# Antibody swaps against an FCD domain-containing protein

A surface that mixes acidic side chains, arginines and exposed methionines asks a binder to pair opposite charges, cover nonpolar patches and replace the hydrogen bonds of displaced water. An antibody Fv faced that problem on the helices and loops of an FCD domain-containing protein from Actinomycetes. Every structure and binding outcome here was computed, not measured.

Target: MGWADHYRRRDALDAVLSDARRDPSAPLIVDPDVFGSLHELLLALDHRWQNKLTARMESARLDGHMDEDRVTAELAAEEPVLRAVLDAHLSLGSYRTVGMTP

Starting Fv: VH: QVQLVQSGAEVKKPGASVKVSCKASGYTFTVSFMNWVRQAPGQGLEWIGWILFNNGATKYNEKFKGRVTMTRDTSISTAYMELSRLRSDDTAVYYCATLFLGSARGWHYWGQGTLVTVSS VL: DIQMTQSPSSLSASVGDRVTITCKASQNIKDYLAWFQQKPGKAPKALIYSASNLQSGVPSRFSGSGSGTDFTLTISSLQPEDFATYYCQQKLNGVRTFGQGTKLEIK

Predicted structure:
């Protein structure tokens, strides 16, 4: 993925989260020029969360304060819209992922 | 549906080793963290250690220092706990446990438990 | 090493009662304390983290309080499904230590 494509995906994810601020459980707007499906969008949002969580888990380990609940809670407080969107849509999608019958 | 599926029950003699596996199944996320906890018959819970999947870093209860080794295979989302130089008081149900979905209110998942019996 | 002592070791109570279980640490553990519930033959279930925060899906009748060395789990109105053994767990410095457990039985 080139730098232009990277920034385009980042900006699209930011736009999704900005739009979702009022109601994270509302249907998400999928930009067809950036994401091929709702599944691809949700996977991208989840990857953003997992990348941030992994970095914080390692930082906590290095500080000697490895507590997975606290690290997760702290990240959720800093990224409340992202967490709320994932909670609303991943709980529906984690049992019924794209490519599986609901 | 996330499940932690552990390997089957084991019967061992004193002095032997046991390796219990714990596989995350039904979900494609890489497990990031795994705790191991045991419970002797009629007794309380005892923490053994944890492992981070990204780099294999571990922390062990001092009680088990020198006898426990935790490893993982990220390609199959499986954690392993090996306990060596077994004694009769190592007889217990061994559990793996993790936190999935990374939310502030995360979902704690526990394996079904693996009974390890150490007897002569 | 940090030791965790729960009180009482067991208690009997009726549906609707307010139940209080305490946990004492041998040294200051700040708010690095979790509570777990375990029913016979089943794996434990996480209830509380960081002394007072409810885990997802845990009923609001459960609450936790305390910091330092003295901690309390409270069930405000006991339900039939709450009869279980409860454990506290300290998590200071990446190390975990469980208390010995408190068995809550129906009166």
């Amino acid at each position: 993925m080139g730098w232009a494509d990277h920034y385009r995906r980042r900006d699209a994810l930011d736009a999704v989260l900005s739009d979702a601020r009022r109601d994270p459980s509302a249907p998400l707007i999928v930009d067809p020029d950036v994401f091929g499906s709702l599944h691809e969008l949700l996977l991208a949002l989840d990857h953003r969360w997992q990348n941030k969580l992994t970095a914080r888990m390692e930082s906590a380990r290095l500080d000697g304060h490895m507590d997975e609940d606290r690290v997760t809670a702290e990240l959720a407080a800093e990224e409340p819209v992202l967490r709320a969107v994932l909670d609303a849509h991943l709980s529906l999608g984690s049992y019924r992922t794209v490519g599986m019958t609901p | 549906q996330v499940q932690l599926v552990q390997s089957g029950a084991e019967v061992k003699k004193p002095g032997a080793s046991v390796k219990v596996s714990c596989k995350a199944s039904g979900y494609t996320f890489t497990v990031s963290f795994m705790n191991w906890v045991r419970q002797a018959p009629g007794q309380g819970l005892e923490w053994i250690g944890w492992i981070l999947f990204n780099n294999g870093a571990t922390k062990y209860n001092e009680k088990f220092k020198g006898r426990v080794t935790m490893t993982r295979d990220t390609s199959i989302s499986t954690a392993y706990m090996e306990l060596s130089r077994l004694r009769s008081d190592d007889t217990a149900v061994y559990y793996c446990a993790t936190l999935f979905l990374g939310s502030a209110r995360g979902w704690h998942y526990w394996g079904q438990g693996t009974l390890v019996t150490v007897s002569s | 090493d940090i030791q965790m002592t729960q009180s009482p070791s067991s208690l009997s109570a009726s549906v609707g009662d307010r139940v209080t279980i305490t946990c004492k640490a041998s040294q200051n553990i700040k708010d690095y304390l979790a509570w777990f519930q375990q029913k016979p033959g089943k794996a434990p279930k996480a209830l509380i983290y960081s002394a007072s925060n409810l885990q997802s899906g845990v009923p609001s009748r459960f609450s936790g309080s305390g910091s330092g060395t003295d901690f309390t789990l409270t069930i405000s109105s006991l339900q039939p499904e709450d009869f279980a053994t409860y454990y506290c767990q300290q998590k200071l410095n990446g190390v975990r230590t469980f208390g010995q457990g408190t068995k809550l039985e129906i009166k």

Numbering is sequential along each chain. Binder residues are marked VH or VL, and unmarked residues are the target's. Each design was compared with the parent sequence, the best so far, which changed only where stated.

## VH Leu101→Ile

VH Leu101→Ile, in CDR-H3, left predicted binding about the same. Isoleucine added packing against Trp49, Gln50 and Leu53 without evident benefit, while the backbone hydrogen bond to Arg83 persisted.

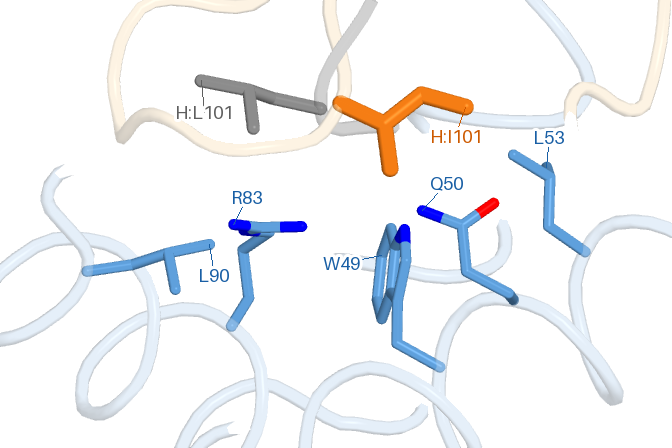
VH Leu101→Ile (old side chain gray, new orange) with target Trp49, Gln50, Leu53 and Arg83 (blue). Here and below, any dashes link polar atoms that lie close in one sampled model; some don't hold up in repeat predictions, and the text doesn't count them.

## VH Phe29→Glu, VH Ser103→Gln and VL Asp31→Trp

This design was far less likely to bind, by the model. VH Phe29 had grazed Asp46, VH Ser103 had grazed Arg83 and Asp87, and VL Asp31 in CDR-L1 had formed a salt bridge with Arg70. The variant could not be placed reliably. Losing the charge pair may have mattered, but no swap was tested alone.

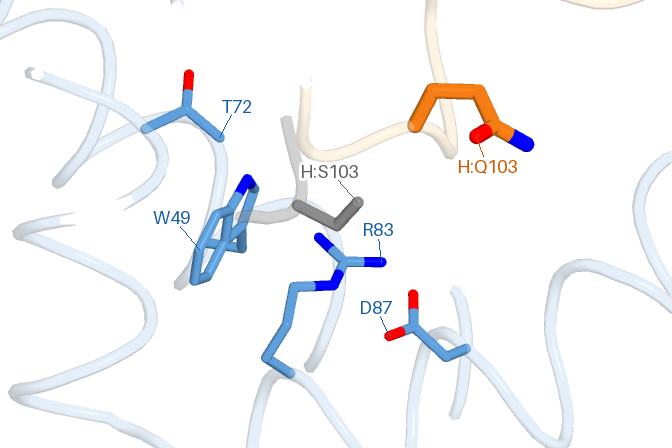
VH Ser103→Gln overlaid on the parent pose, near Arg83 and Asp87.

## VL Ser50→Arg

VL Ser50→Arg was predicted to diminish binding sharply. The CDR-L2 serine had hydrogen-bonded to Arg70. No dependable pose emerged, but a long cation here would plausibly crowd and repel that arginine.

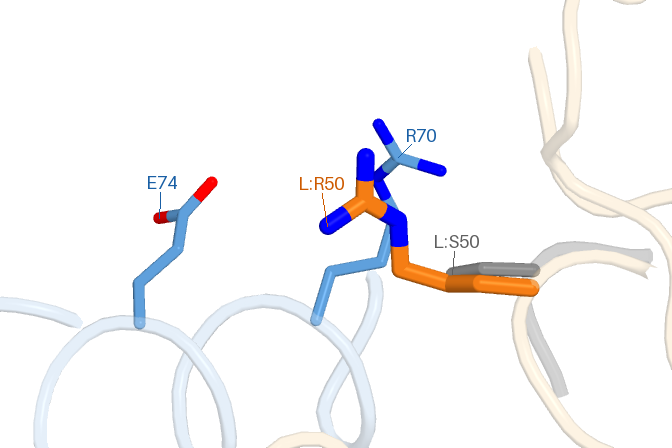
VL Ser50→Arg overlaid on the parent pose, near Arg70 and Glu74.

## VL Lys91→Tyr

VL Lys91→Tyr made a much poorer predicted binder. The CDR-L3 lysine had formed salt bridges with Asp67, Glu68 and Asp69. The new arrangement was uncertain, though neutral tyrosine probably left this acidic stretch short of a countercharge.

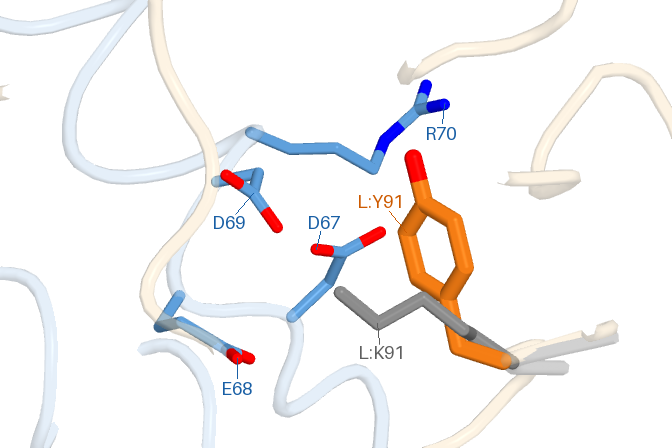
VL Lys91→Tyr overlaid on the parent pose, near Asp67, Glu68 and Asp69.

## VH Tyr27→Asn

VH Tyr27→Asn was expected neither to help nor to hurt. The CDR-H1 tyrosine had skimmed Leu90 and Ser94; asparagine only brushed Tyr95, which VH Val2 now also contacted. The position appeared peripheral.

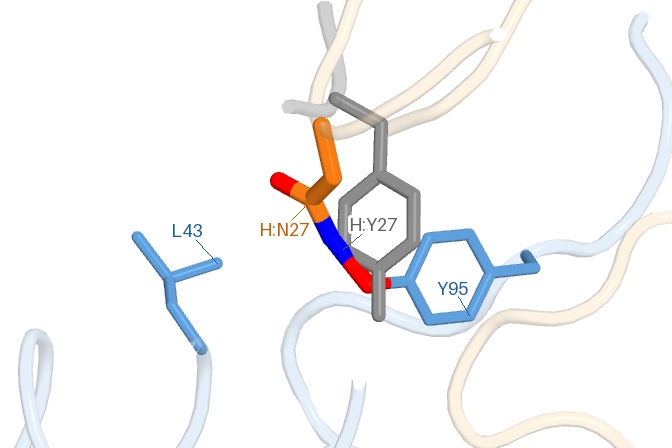
VH Tyr27→Asn near Leu43 and Tyr95, with the parent overlaid on the new pose.

## VL Gly94→Asn

VL Gly94→Asn was predicted to boost binding. The CDR-L3 glycine had made little contact with Gly64 and Met66. Asparagine hydrogen-bonded to the backbone of Arg61, His65 and Met66 and rested against Gly64, to which both it and VL Asn93 made main-chain hydrogen bonds. An amide can donate and accept hydrogen bonds, which probably suited the exposed peptide groups where the target's helix gave way to a loop. The swap entered the parent sequence.

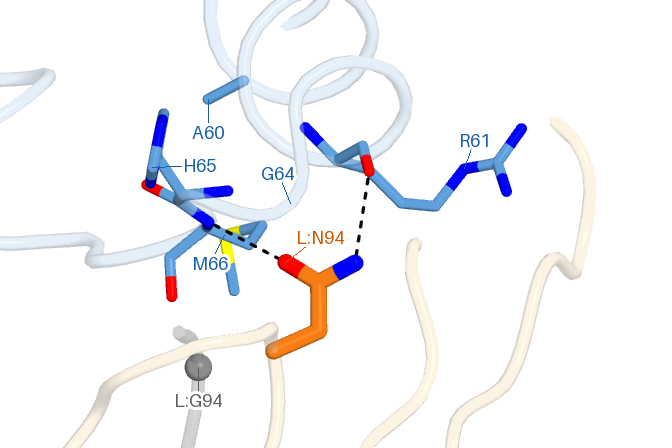
VL Gly94→Asn with Arg61, Gly64, His65 and Met66.

## VH Ala104→Pro

With VH Ala104→Pro, the Fv was about as likely to bind, by the model. The CDR-H3 alanine had scarcely reached Arg83 and Asp87, and proline made no lasting contact. Packing of VH Val2 on Leu92 and VH Thr30 on Gln50 disappeared at no apparent cost.

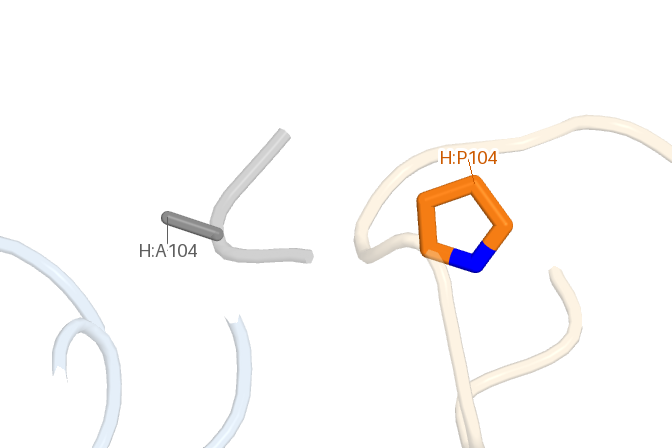
VH Ala104→Pro, with the parent overlaid on the new pose and no target residue close enough to draw.

## VH Thr28→Tyr, VH Phe33→Trp and VH Leu99→Ile

Together these swaps made little difference to predicted binding. VH Tyr28 kept threonine's contact with Leu43 and added hydrogen bonds and packing with His39 and Tyr95. VH Trp33 covered Met57, Met66 and Glu68, as phenylalanine had. VH Ile99 stayed against Glu68 but traded Thr72 for Asp69. The contacts did not explain why the added bonds brought no gain.

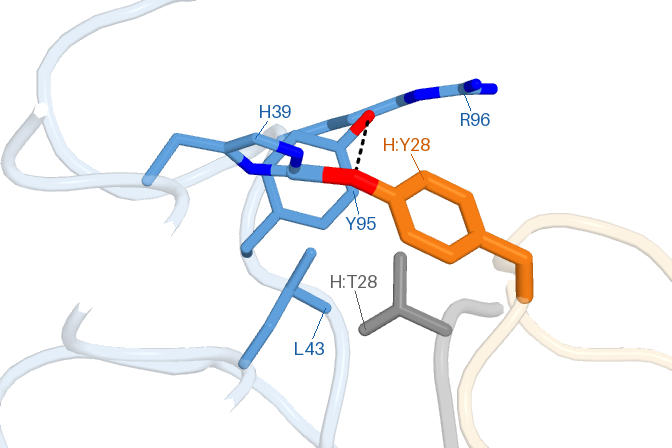
VH Thr28→Tyr with His39, Leu43 and Tyr95.

## VH Gly102→Arg, VL Tyr32→Ser and VL Asn94→Gly

This combination was predicted to bind far worse, and its pose was unresolved. VH Gly102 had lain lightly against Asp87, Leu90 and Leu92, while the VL Tyr32 ring had covered His65, Asp67 and Arg70. Undoing the favorable VL Asn94 likely contributed; the costs of removing the ring and adding arginine could not be separated.

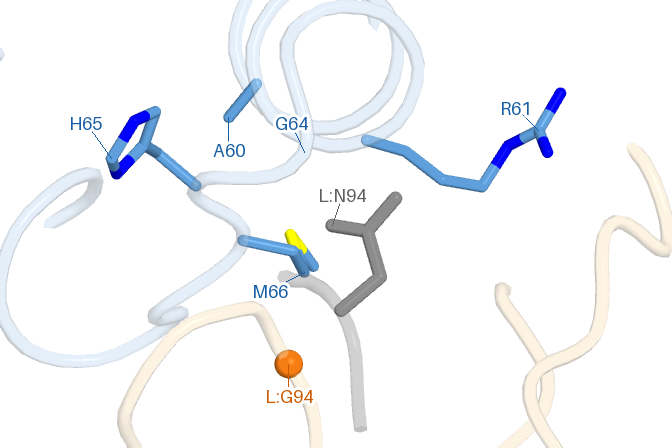
VL Asn94→Gly with Arg61, Gly64, His65 and Met66.

## VH Ser32→Tyr, VL Tyr32→Ser and VL Asn94→Gly

These swaps were expected to hurt binding. VH Tyr32 replaced serine's faint contacts with packing on Thr54, Met57 and Met66 and hydrogen bonds to Glu58. However, VL Ser32 hardly reached Asp67 and Arg70, and VL Gly94 gave up the bonds to the target loop. The Fv shifted, gaining a backbone hydrogen bond from VH Leu101 to Trp49 but losing other VH packing on Gln50, Met57 and Leu92. The VL losses may have outweighed any gain.

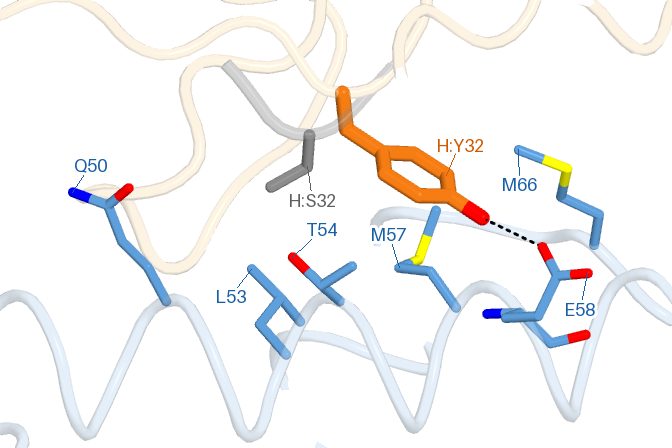
VH Ser32→Tyr with Thr54, Met57, Glu58 and Met66.

## VH Ser32→Asn, VH Ala104→Pro and VL Leu92→Phe

This design was a better predicted binder. In CDR-H1, VH Asn32 hydrogen-bonded to Gln50 and Thr54, which the shorter serine had only brushed. In CDR-L3, where leucine had lacked a steady partner, VL Phe92 lay against His65 and bonded to it through the binder's backbone. VH Pro104 again made no lasting contact, and VH Leu101 lost touch with Thr72.

Because proline alone had been neutral, the amide's reach and the ring's packing were the likelier causes, though neither was isolated. All three swaps entered the parent sequence.

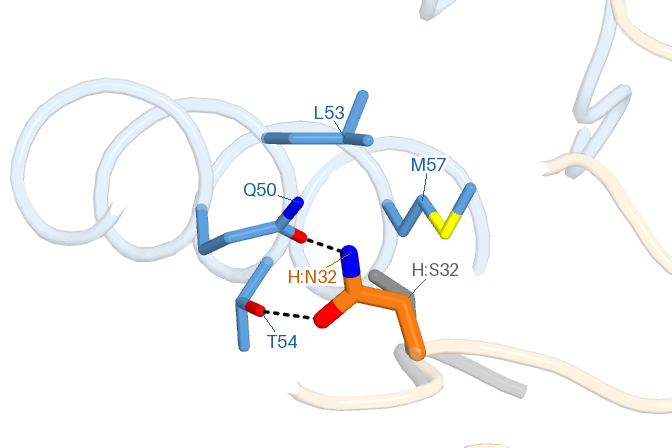
VH Ser32→Asn with Gln50, Leu53, Thr54 and Met57.

## VH Phe33→Ala, VH Gly102→Arg and VL Ser50→Gly

The model rated this design much less likely to bind. VH Ala33 retained little of the ring's contact with Met57, Met66 and Glu68, and VL Gly50 lost the hydrogen bond to Arg70. The pose moved, and VH Leu52 left Met57. A new salt bridge from VH Arg102 to Asp46 apparently could not compensate.

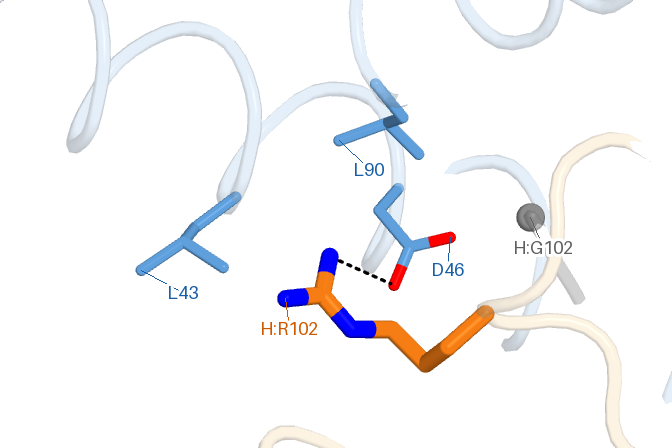
VH Gly102→Arg near Leu43, Asp46 and Leu90, with the parent overlaid on the new pose.

## VH Trp107→Gln

Predicted binding held level with VH Trp107→Gln. The CDR-H3 tryptophan had leaned on Thr72, whereas glutamine found no consistent partner, suggesting that this contact was dispensable.

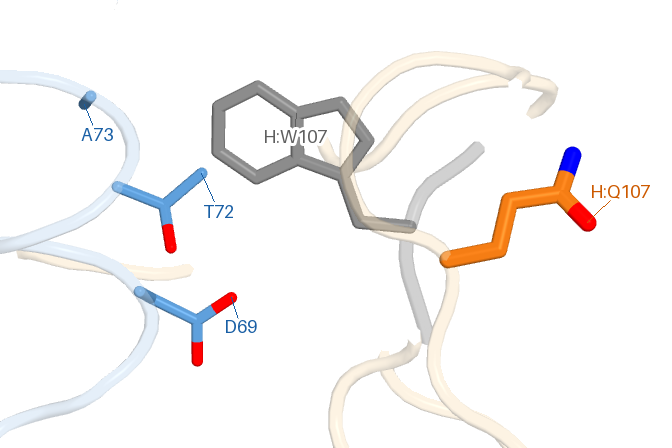
VH Trp107→Gln with Asp69, Thr72 and Ala73.

## VH Asn55→Asp, VH Leu101→Ile and VL Asn94→Gly

This set was predicted to diminish binding. In CDR-H2, VH Asp55 gained a salt bridge with Arg61 but put a negative charge beside Glu58, asparagine's former hydrogen-bond partner, which now bonded to VH Asn54. VH Ile101 kept contact with Arg83 and added Thr72. VL Gly94 again lost the loop hydrogen bonds, a probable cost that charge repulsion may have compounded.

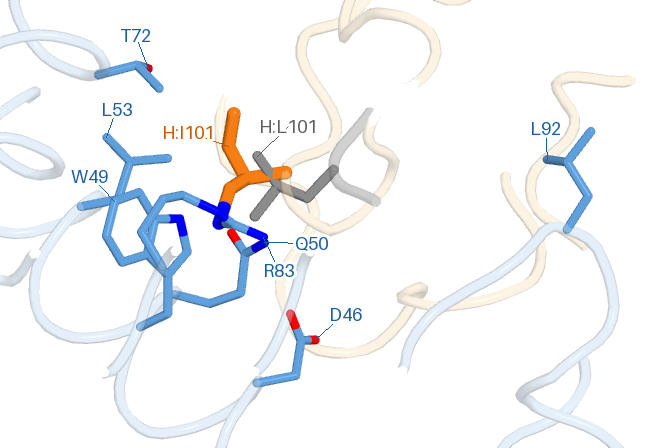
VH Leu101→Ile with Trp49, Thr72 and Arg83.

## VH Phe33→Ser, VH Tyr109→Asp and VL Asp31→Asn

The result was a poorer predicted binder. VH Ser33 hydrogen-bonded to Glu68 but no longer covered the methionines, and VL Asn31 lost the salt bridge with Arg70. Neither residue at VH 109 engaged the target steadily. The Fv shifted, breaking contacts that included the bond from VH Asn32 to Gln50. Losing either the ring or the charge could have been responsible.

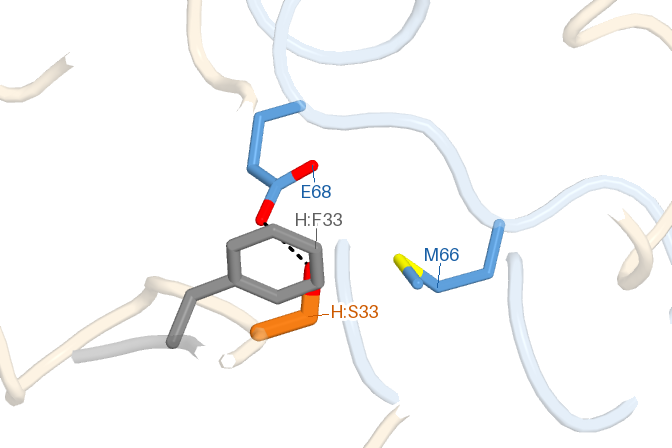
VH Phe33→Ser near Met66 and Glu68, with the parent overlaid on the new pose.

## VH Tyr27→Leu

VH Tyr27→Leu gave a comparable predicted binder. Neither side chain held a contact with the target, consistent with the earlier tolerance of asparagine here.

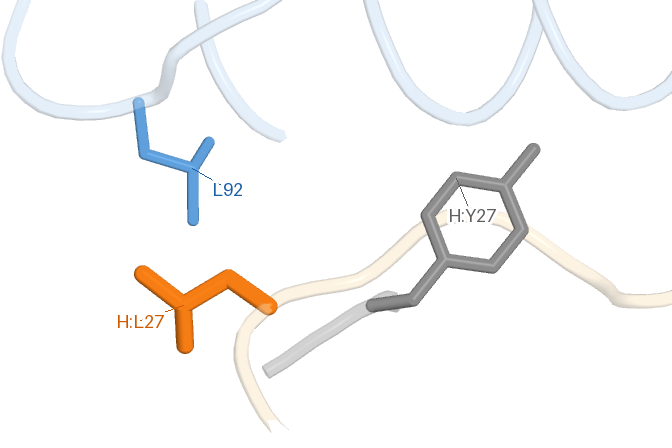
VH Tyr27→Leu near Leu92, with the parent overlaid on the new pose.

## VH Ser32→Asn, VH Ala104→Pro, VL Leu92→Phe and VL Gly94→Asn together

The best design carried these four swaps. It was predicted to bind far better than the starting Fv, with moderate confidence in the modelled interface.

Final Fv: VH: QVQLVQSGAEVKKPGASVKVSCKASGYTFTVNFMNWVRQAPGQGLEWIGWILFNNGATKYNEKFKGRVTMTRDTSISTAYMELSRLRSDDTAVYYCATLFLGSPRGWHYWGQGTLVTVSS VL: DIQMTQSPSSLSASVGDRVTITCKASQNIKDYLAWFQQKPGKAPKALIYSASNLQSGVPSRFSGSGSGTDFTLTISSLQPEDFATYYCQQKFNNVRTFGQGTKLEIK

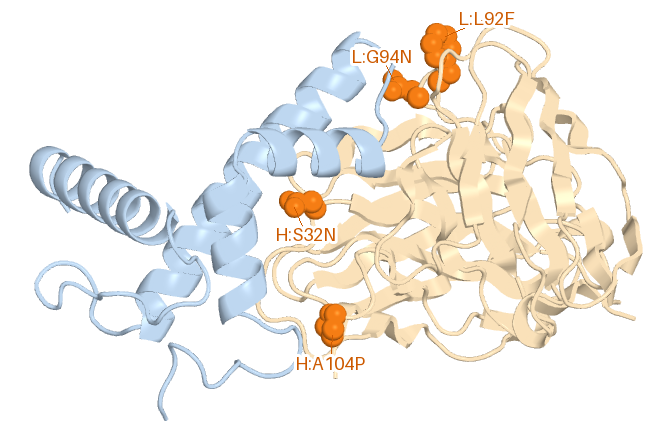
The final complex, with the target pale blue, the binder pale orange and changed side chains as orange spheres.

## What this target wanted

The predictions favored matched charges: VL Lys91 and VL Arg96 against the acidic stretch from Asp67 to Asp69, and acidic VL Asp31 with small, polar VL Ser50 beside Arg70. They favored an amide at VL 94 for the target's loop backbone. Evidence from combined swaps also supported an amide at VH 32 for Gln50 and Thr54, an aromatic ring at VH 33 over Met57 and Met66, and rings at VL 32 and VL 92 near His65.

VH positions 27, 101, 104 and 107 tolerated the swaps tried. The model disfavored arginine at VL 50, tyrosine in place of VL Lys91, and designs that shrank the rings at VH 33 or VL 32 or returned VL 94 to glycine, even when they gained contacts elsewhere.